The target is an S24/S26 family peptidase from Thomasclavelia: MIVDTYHYLTMVEELLKQDKQVSLPIKGNSMAPFLINNRDCIYLERPKRVLKKGDFVLYQRINGQYVTHRIIKIKGNEYYLAGDNQIVIEGPIYQKQILGIVTKVKRKEKWLKAGDFYWEFFEHIWRYVLPWRKSILNIYKKYSYLKKKLTLNTK

The starting design is a 69-residue minibinder: EDLFERLFKNYKGDELKEYFMENVRNFLEAPKVSKKVARSILRVAKRMESEFSDEEREALKRLKEKGGL

Predicted starting complex, target first:
Amino acid sequence: MIVDTYHYLTMVEELLKQDKQVSLPIKGNSMAPFLINNRDCIYLERPKRVLKKGDFVLYQRINGQYVTHRIIKIKGNEYYLAGDNQIVIEGPIYQKQILGIVTKVKRKEKWLKAGDFYWEFFEHIWRYVLPWRKSILNIYKKYSYLKKKLTLNTK
Amino acid sequence: EDLFERLFKNYKGDELKEYFMENVRNFLEAPKVSKKVARSILRVAKRMESEFSDEEREALKRLKEKGGL
């Protein structure tokens, strides 16, 4: 399977290099609650501007792994990132390791991009709650569970 | 954990094929496709073990030709 992922990555990298959009399904929970495993997908493009805090990017770790996370902090040429569902910050990551930026997503079969409230909240606000993020996510999980339970009871 | 390893481990059949083919169609609109890149794309198509429609097979054929294969 590693050989197949290399070839898929070769396609992804070349599409980005030629300024074409790349679509990828979401697998894993690291970007919850913004994006949900097995439901949502992301659309990537080559970065065409200086990257900023809040950007959702595809990058390669030194060990060769590919990850999509959100930029939390920038120190000169050093980028520090975390998934929206995570409290641990990863870095330094350098510009050459960043292959693409997420420019829109398909969430619950609906498009989200810059300008939409949910997008702007995660881009601009979510990083500031990082010290309390675990508690907020636990409350959200309880609310989602209760909402699902109540919906089943009223049907 | 690696994004692409998760994609191949947890997505099989028609779902992964549809995202792959969306990307192939975007690649057909790109200015050029190198022989190396075309070979890589065709290897992914073979390994997906998905049944491709006539339209999808034509898209892969066009990609192969665009890559000089």
């Amino acid at each position: 399977m590693i050989v197949d992922t290399y070839h898929y990555l070769t396609m992804v990298e070349e599409l980005l290099k030629q300024d074409k959009q790349v679509s990828l399904p979401i697998k894993g929970n690291s970007m919850a609650p913004f994006l949900i495993n097995n439901r949502d997908c992301i659309y990537l493009e080559r970065p065409k501007r200086v990257l900023k805090k809040g950007d959702f990017v595809l990058y390669q770790r030194i060990n060769g792994q590919y990850v999509t996370h959100r930029i939390i902090k920038i120190k000169g040429n050093e980028y520090y990132l975390a998934g929206d569902n995570q409290i641990v910050i990863e870095g330094p990551i350098y510009q050459k390791q960043i292959l693409g930026i997420v420019t829109k997503v398909k969430r619950k079969e609906k498009w989200l991009k810059a300008g939409d409230f949910y997008w702007e909240f995660f881009e601009h606000i979510w990083r500031y709650v990082l010290p309390w993020r675990k508690s907020i996510l636990n409350i959200y999980k309880k609310y989602s569970y209760l909402k699902k339970k109540l919906t089943l009871n009223t049907k | 954990e690696d994004l692409f390893e998760r994609l191949f481990k947890n997505y099989k059949g028609d779902e992964l094929k549809e995202y792959f083919m969306e990307n192939v169609r975007n690649f057909l609109e790109a200015p050029k496709v190198s022989k190396k890149v075309a070979r890589s794309i065709l290897r992914v198509a073979k390994r997906m073990e998905s049944e491709f429609s006539d339209e999808e097979r034509e898209a892969l054929k066009r990609l192969k030709e665009k890559g000089g294969l």

The site combines a helical face of the target (H7, Y8, M11, E14, L15, Q18) with a neighbouring strand (V22 to P25). Binder helix 2 meets both, helix 3 lies along the helical face, and helix 1 reaches toward target Y66. All structures here are modelled, so every effect on binding is a prediction rather than a measurement. Each variant is compared with the template, meaning the best design so far.

## Variant 1: positions 20 and 27

F20V/F27R greatly underperforms in silico, and no reliable pose emerges. Both phenylalanines sit on helix 2, F20 against target Y8 and M11, and F27 against target M11, E14 and L15. Shrinking one and charging the other probably strips cover from this largely hydrophobic patch, though their effects cannot be separated.

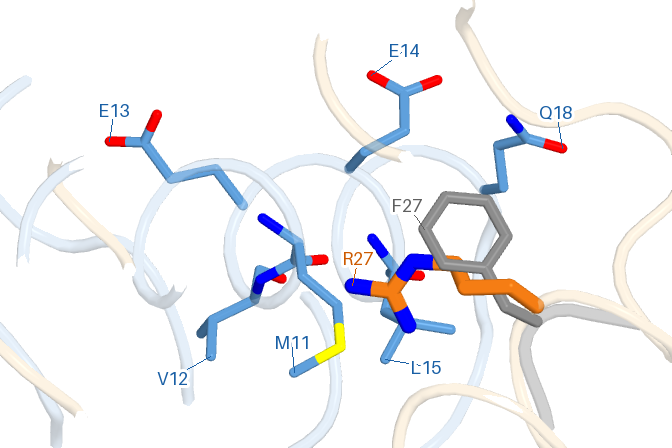
F27R is overlaid on the earlier pose near target M11, E14 and L15, with the old side chain gray, the new one orange and target residues blue. In every panel, a dashed line is a polar contact in that particular model; some don't hold up in repeat predictions, and the text doesn't count them.

## Variant 2: positions 8 and 29

With F8R/E29Y, the modelled interface deteriorates. F8 on helix 1 rests against target D4, T5 and Y8, whereas arginine finds no lasting partner. On helix 2, Y29 only grazes target K20, which the backbone of E29 hydrogen-bonds. The binder shifts and its N-terminus releases target Q65 and Y66, losses that new loop contacts apparently do not repay.

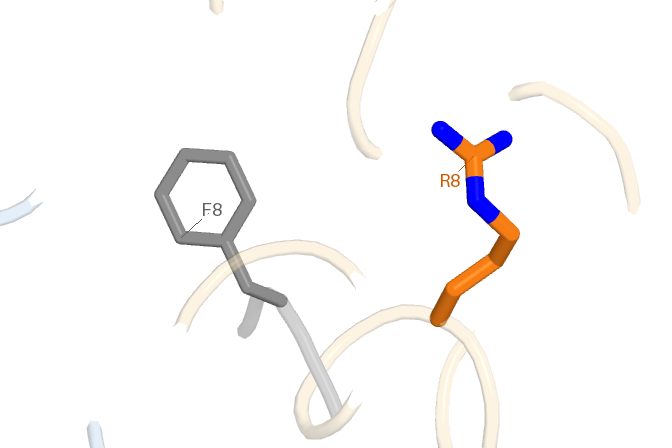
F8R is shown with the old binder overlaid on the new pose and no target residue near enough to draw.

## Variant 3: positions 11, 18, 30 and 40

Y11E/E18D/A30S/S40K is predicted to bind far more weakly, with no dependable pose. In the template, loop residue Y11 lies against target P25 and K27, A30 against target Q18 and K20, and S40 hydrogen-bonds to target H7. Binder E18 has no stable contact. Losing the aromatic ring or crowding H7 with lysine could each be costly, but neither is tested alone.

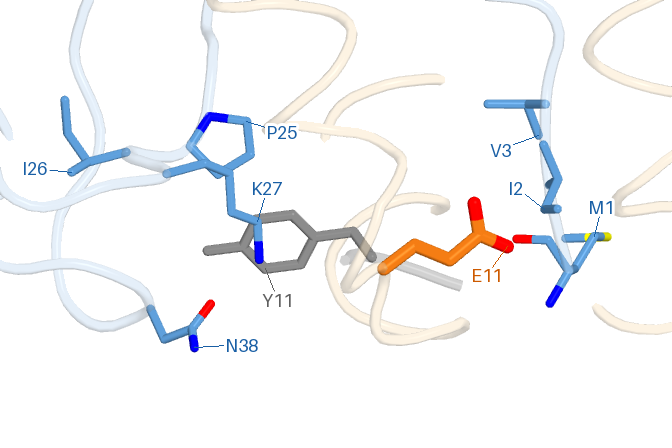
Y11E is shown near target P25, K27 and N38.

## Variant 4: position 32

K32M leaves predicted binding essentially unchanged. This loop residue hydrogen-bonds to target Q18 through its backbone, which methionine does equally well, so the side chain seems to matter little. The template keeps lysine.

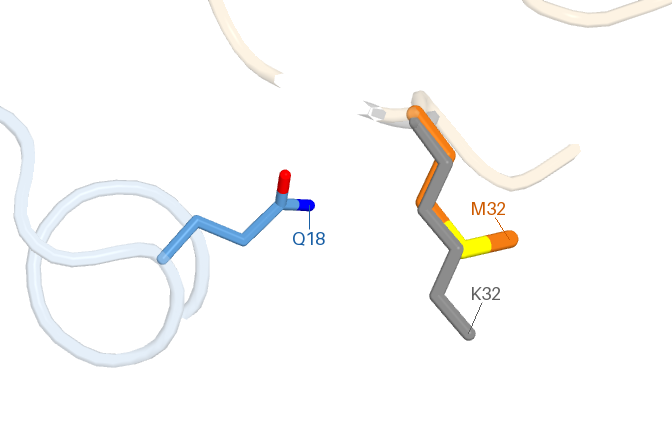
K32M is shown beside target Q18.

## Variant 5: position 40

S40L makes the modelled interface deteriorate sharply, leaving no trustworthy pose. Serine on helix 3 hydrogen-bonds to target H7 and touches T10. Leucine cannot make that bond and needs more room, which this particular arrangement of the helices may not provide.

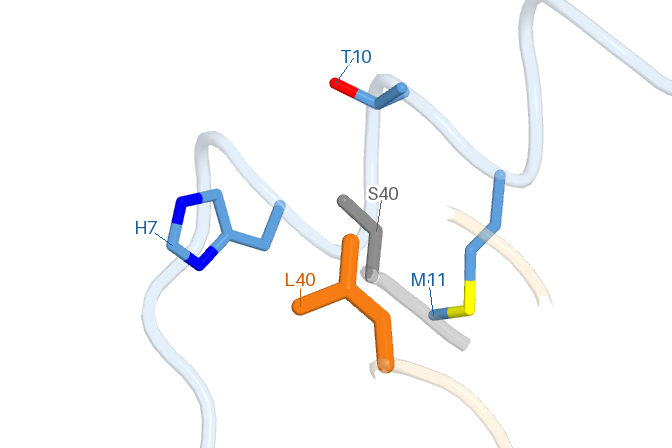
S40L is shown with target H7, T10 and M11.

## Variant 6: positions 8 and 23

F8L/N23P underperforms severely in silico and yields no convincing pose. N23, in the middle of helix 2, hydrogen-bonds to target Y8 and S23 while touching M11, L15 and V22. Proline cannot supply those side-chain bonds and tends to kink helices. It is the likelier culprit, although the smaller L8 may also cover target Y8 less well.

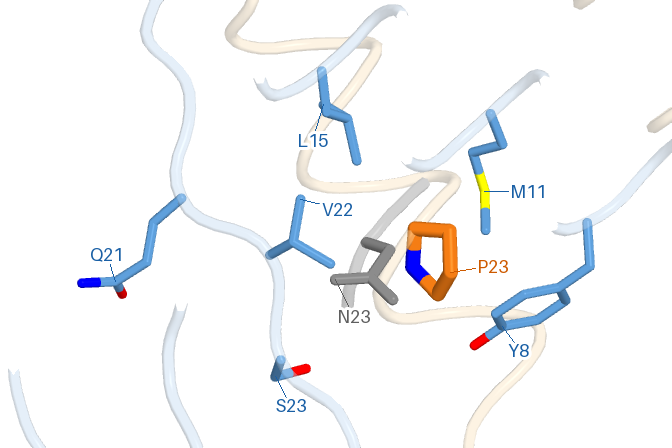
N23P is overlaid on the earlier pose near target Y8, V22 and S23.

## Variant 7: positions 11 and 23

For Y11F/N23D, the prediction is weaker binding. Aspartate keeps most of asparagine's contacts but loses the hydrogen bond to target Y8, and it places a charge beside hydrophobic residues. F11, lacking the tyrosine hydroxyl, no longer settles on target P25 and K27. Either conservative swap could account for the decline.

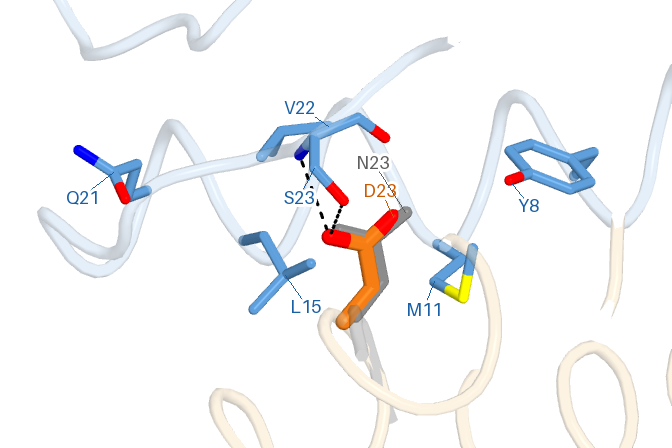
N23D is shown with target Y8, M11, L15 and S23.

## Variant 8: position 27

F27Y outperforms the template in silico and takes its place. The ring still lies against target E14 and L15 but leaves M11. A hydroxyl may suit this border between hydrophobic and polar surface, although no new hydrogen bond appears to explain the gain.

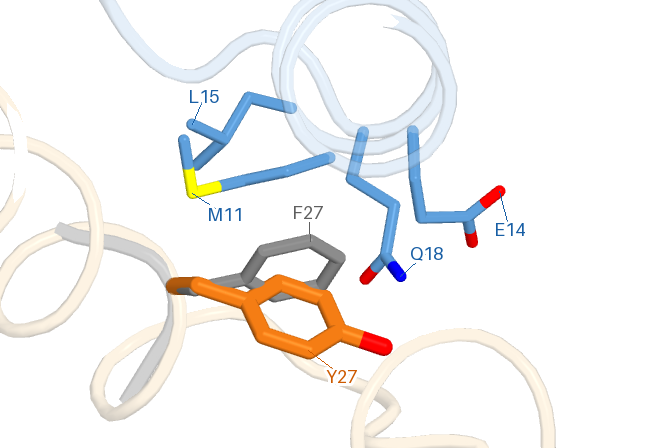
F27Y is shown with target M11, E14, L15 and Q18.

## Variant 9: positions 3 and 47

With L3D/R47E, the modelled interface improves, and both swaps are carried forward. On helix 1, L3 gives up target Y66, and D3 instead hydrogen-bonds to target S30 and the T68 backbone. On helix 3, E47 trades arginine's salt bridge with target D4 for hydrogen bonds to the D4 backbone and H7.

A carboxylate plausibly suits this spot near the start of the target helix, where backbone NH groups tend to be exposed. The pose also shifts, bringing binder L16 onto target V3 and P25, so neither swap can claim the gain alone.

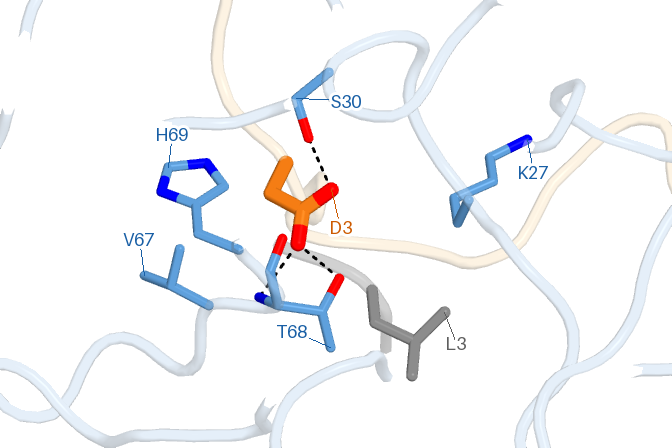
L3D is shown near target S30, V67 and T68, with the old binder overlaid on the new pose.

## Variant 10: position 41

I41F is expected to bind much more weakly, and no credible pose is found. Isoleucine on helix 3 sits against target M11. Phenylalanine is also hydrophobic, so the trouble is probably shape, with a broad, rigid ring failing to fit the space.

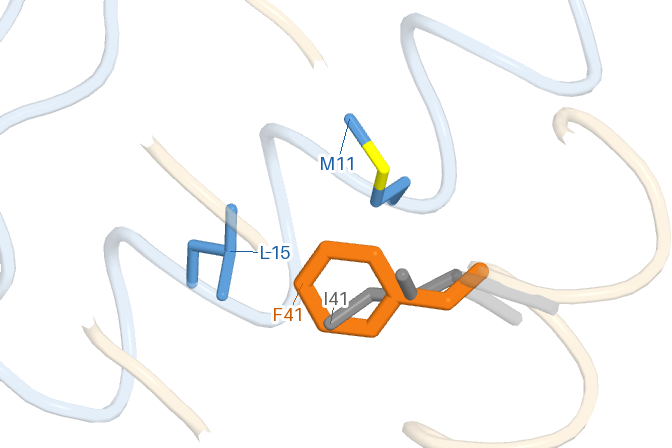
I41F is shown beside target M11 and L15.

## Variant 11: positions 15 and 43

E15V/R43L underperforms in silico. Valine on helix 2 removes a possible repulsion from target E109 but makes no lasting contact, while L43 on helix 3 touches target H7 as arginine does. The pose moves, and binder L16 loses target V3 and Y8. The cost may therefore be indirect.

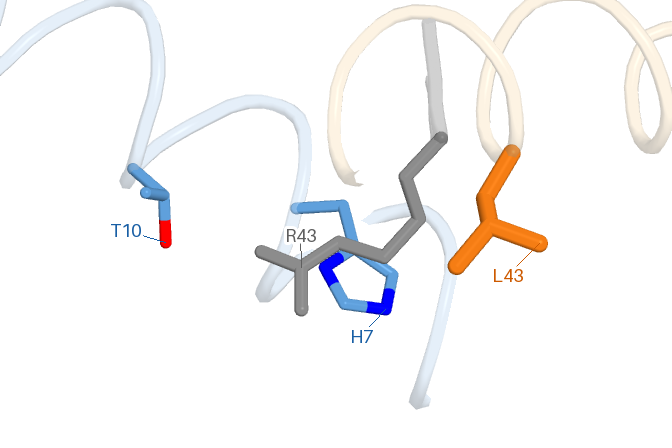
R43L is shown with target H7 and T10.

## Variant 12: positions 11 and 37

Under Y11W/V37S, the modelled interface deteriorates markedly. Tryptophan leaves tyrosine's partners, target P25 and N38, for T5, Y8, L24 and K27, and adds a backbone bond to target V3. On helix 3, S37 loses valine's packing against target L15 and Q18. Binder Y19 also slips off target S23, and E47 nears the like-charged target D4. These liabilities may outweigh tryptophan's new contacts.

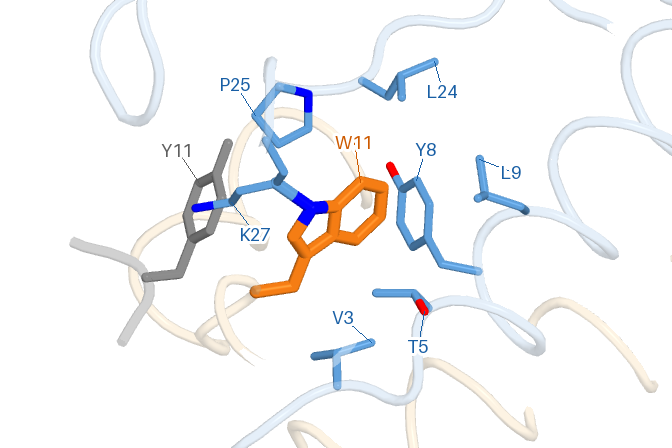
Y11W is shown near target V3, Y8, P25 and K27, with the old binder overlaid on the new pose.

## Variant 13: positions 4, 13, 37 and 40

F4L/G13A/V37A/S40L is predicted to bind more tightly and becomes the template. L4 abandons phenylalanine's extensive packing around target L9, L24 and Y66, and A37 only brushes the target helix. Meanwhile A13, at the start of helix 2, packs and pairs backbones with target M1. L40 exchanges serine's hydrogen bond, by now to target E14, for packing on M11 and E14. Binder Y27 and S34 gain hydrogen bonds to target Q18.

S40L is highly damaging alone in variant 5, so its effect evidently depends on context. The earlier pose shift, or the smaller A37 one turn away, may make room for it.

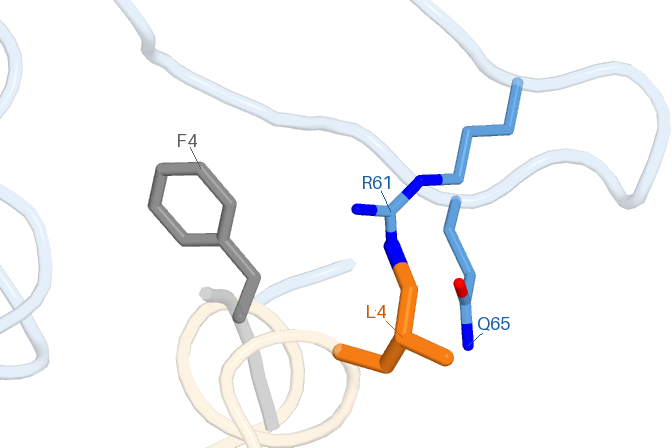
F4L is shown near target R61 and Q65, with the old binder overlaid on the new pose.

## Variant 14: positions 7, 16, 19 and 47

L7M/L16F/Y19R/E47K underperforms by a wide margin in silico. M7 on helix 1 gains target I26 and K27, but on helix 2, F16 loses target P25 and R19 stops packing on target S23. K47 forfeits glutamate's hydrogen bonds to target H7 and the D4 backbone. The pose shifts and binder residues 9 to 11 lose their bonds to the target's N-terminal segment, a plausible source of the decline.

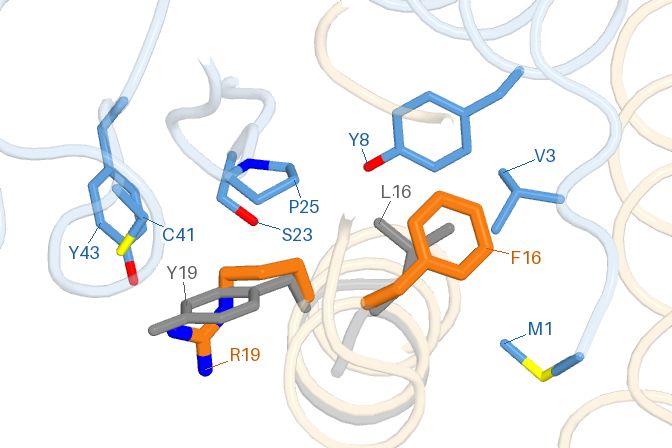
Y19R and L16F are shown with target V3, Y8, S23, P25 and C41.

## Variant 15: positions 22, 36, 43 and 49

E22R/K36R/R43K/E49T brings a large drop in predicted binding. R22 on helix 2 retains hydrogen bonds to target S23 and Y43 but no longer packs on that ring. On helix 3, R36 preserves the salt bridge to target E14, K43 loses the bond to target T10, and T49 touches target M1. These local changes look modest, so the shifted pose, which again loosens binder residues 9 to 11, may matter more.

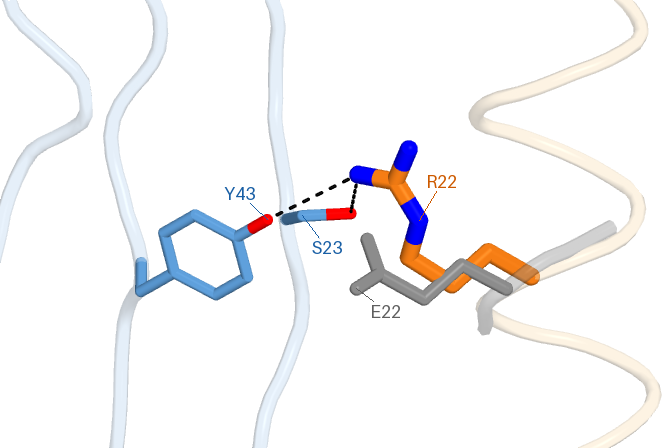
E22R is shown with target S23 and Y43.

## Variant 16: position 6

R6E performs about as well as the template in silico and is not retained. Arginine on helix 1 rests on target G28 and N29, which glutamate only skims. A new salt bridge between binder E15 and target K27 may compensate, or this peripheral contact may simply contribute little.

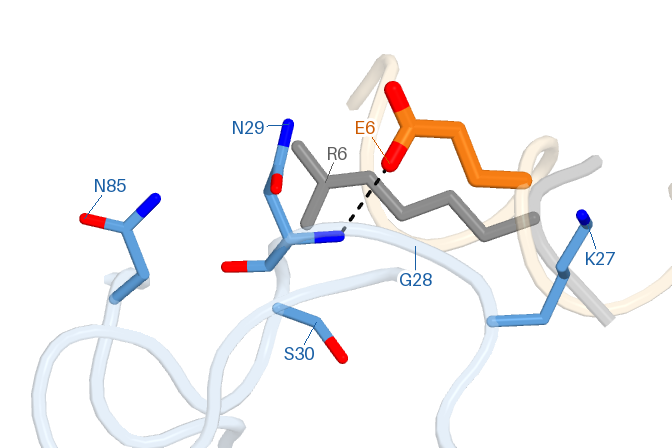
R6E is shown near target K27, G28 and N29.

## Variant 17: positions 15 and 22

The modelled interface deteriorates with E15I/E22Q. I15 gains packing on target N38. Q22 keeps a hydrogen bond to target Y43 but loses both the packing there and the bond to target S23. A carboxylate may bridge these hydroxyls better than an amide, though the swap at 15 could also contribute.

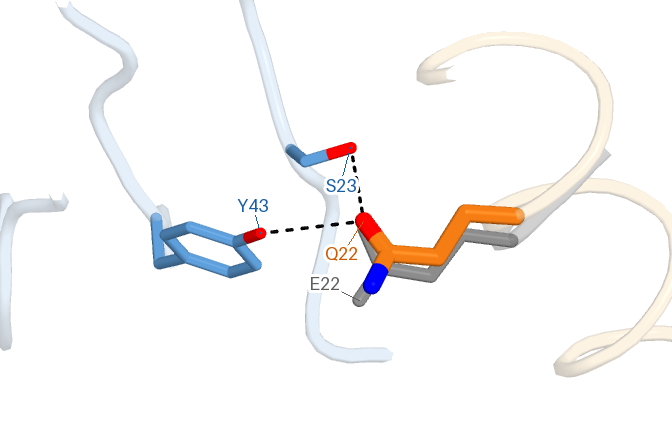
E22Q is shown beside target S23 and Y43.

## Variant 18: positions 15 and 19

E15I/Y19F is predicted to bind more weakly. Here I15 has no persistent contact. F19 stays on target P25 and C41 but loses its packing and backbone hydrogen bond with target S23, while binder Y11 loses its bond to the target P25 backbone. The tyrosine hydroxyl may help seat the helix, but E15I clouds that inference, since every variant replacing E15 underperforms.

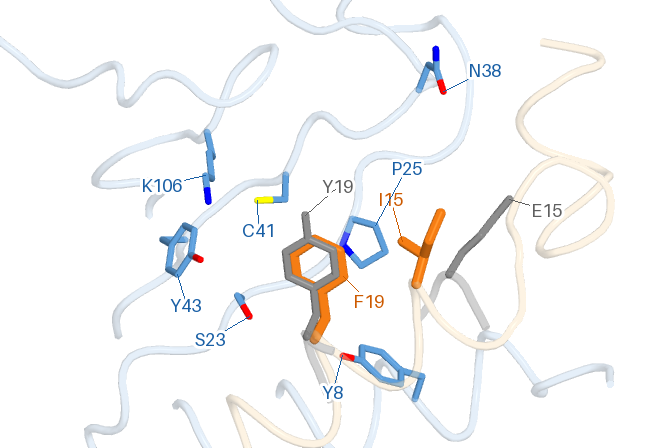
Y19F and E15I are shown with target S23, P25, N38 and C41.

## What the predictions favor

The best design is variant 13, which carries L3D/F4L/G13A/F27Y/V37A/S40L/R47E and far outperforms the starting design in silico.

Its sequence is: EDDLERLFKNYKADELKEYFMENVRNYLEAPKVSKKAARLILRVAKEMESEFSDEEREALKRLKEKGGL

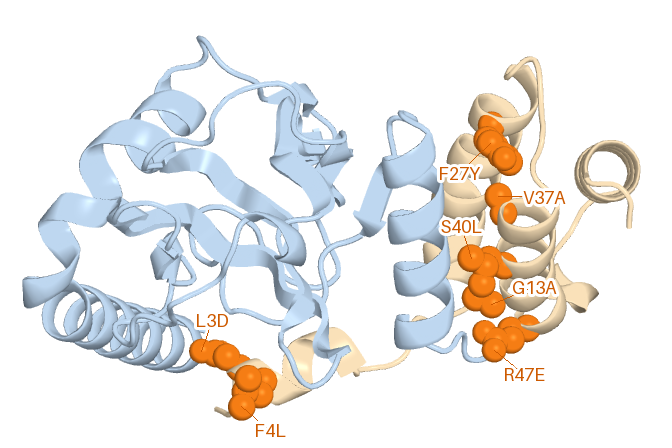
The whole final complex shows the target in pale blue, the binder in pale orange and side chains that differ from the start as orange spheres.

The predictions favor fitted hydrophobic cover over target Y8 and M11, supplied by binder L16, F20, L40, I41 and V44. Along the target strand, they favor tyrosines at binder 11 and 19 against P25, with E22 and N23 offering polar side chains to target S23, Y43 and Y8.

Around this core, binder Y27 packs on target L15 and hydrogen-bonds to Q18. An acidic residue at binder 47 suits target H7 and the D4 backbone, while K36 and R43 supply partners for target E14 and T10. Backbone bonds from binder 9, 11 and 13 hold the target's N-terminal segment. Binder 6 and 32 appear more tolerant.

The models argue against a bulky ring at binder 41, proline within helix 2, charged replacements for the interface aromatics, and changes that loosen the hold on the target's N-terminus. Much of this evidence comes from combined swaps, and position 40 shows that a side chain's predicted value depends on its neighbours and the pose.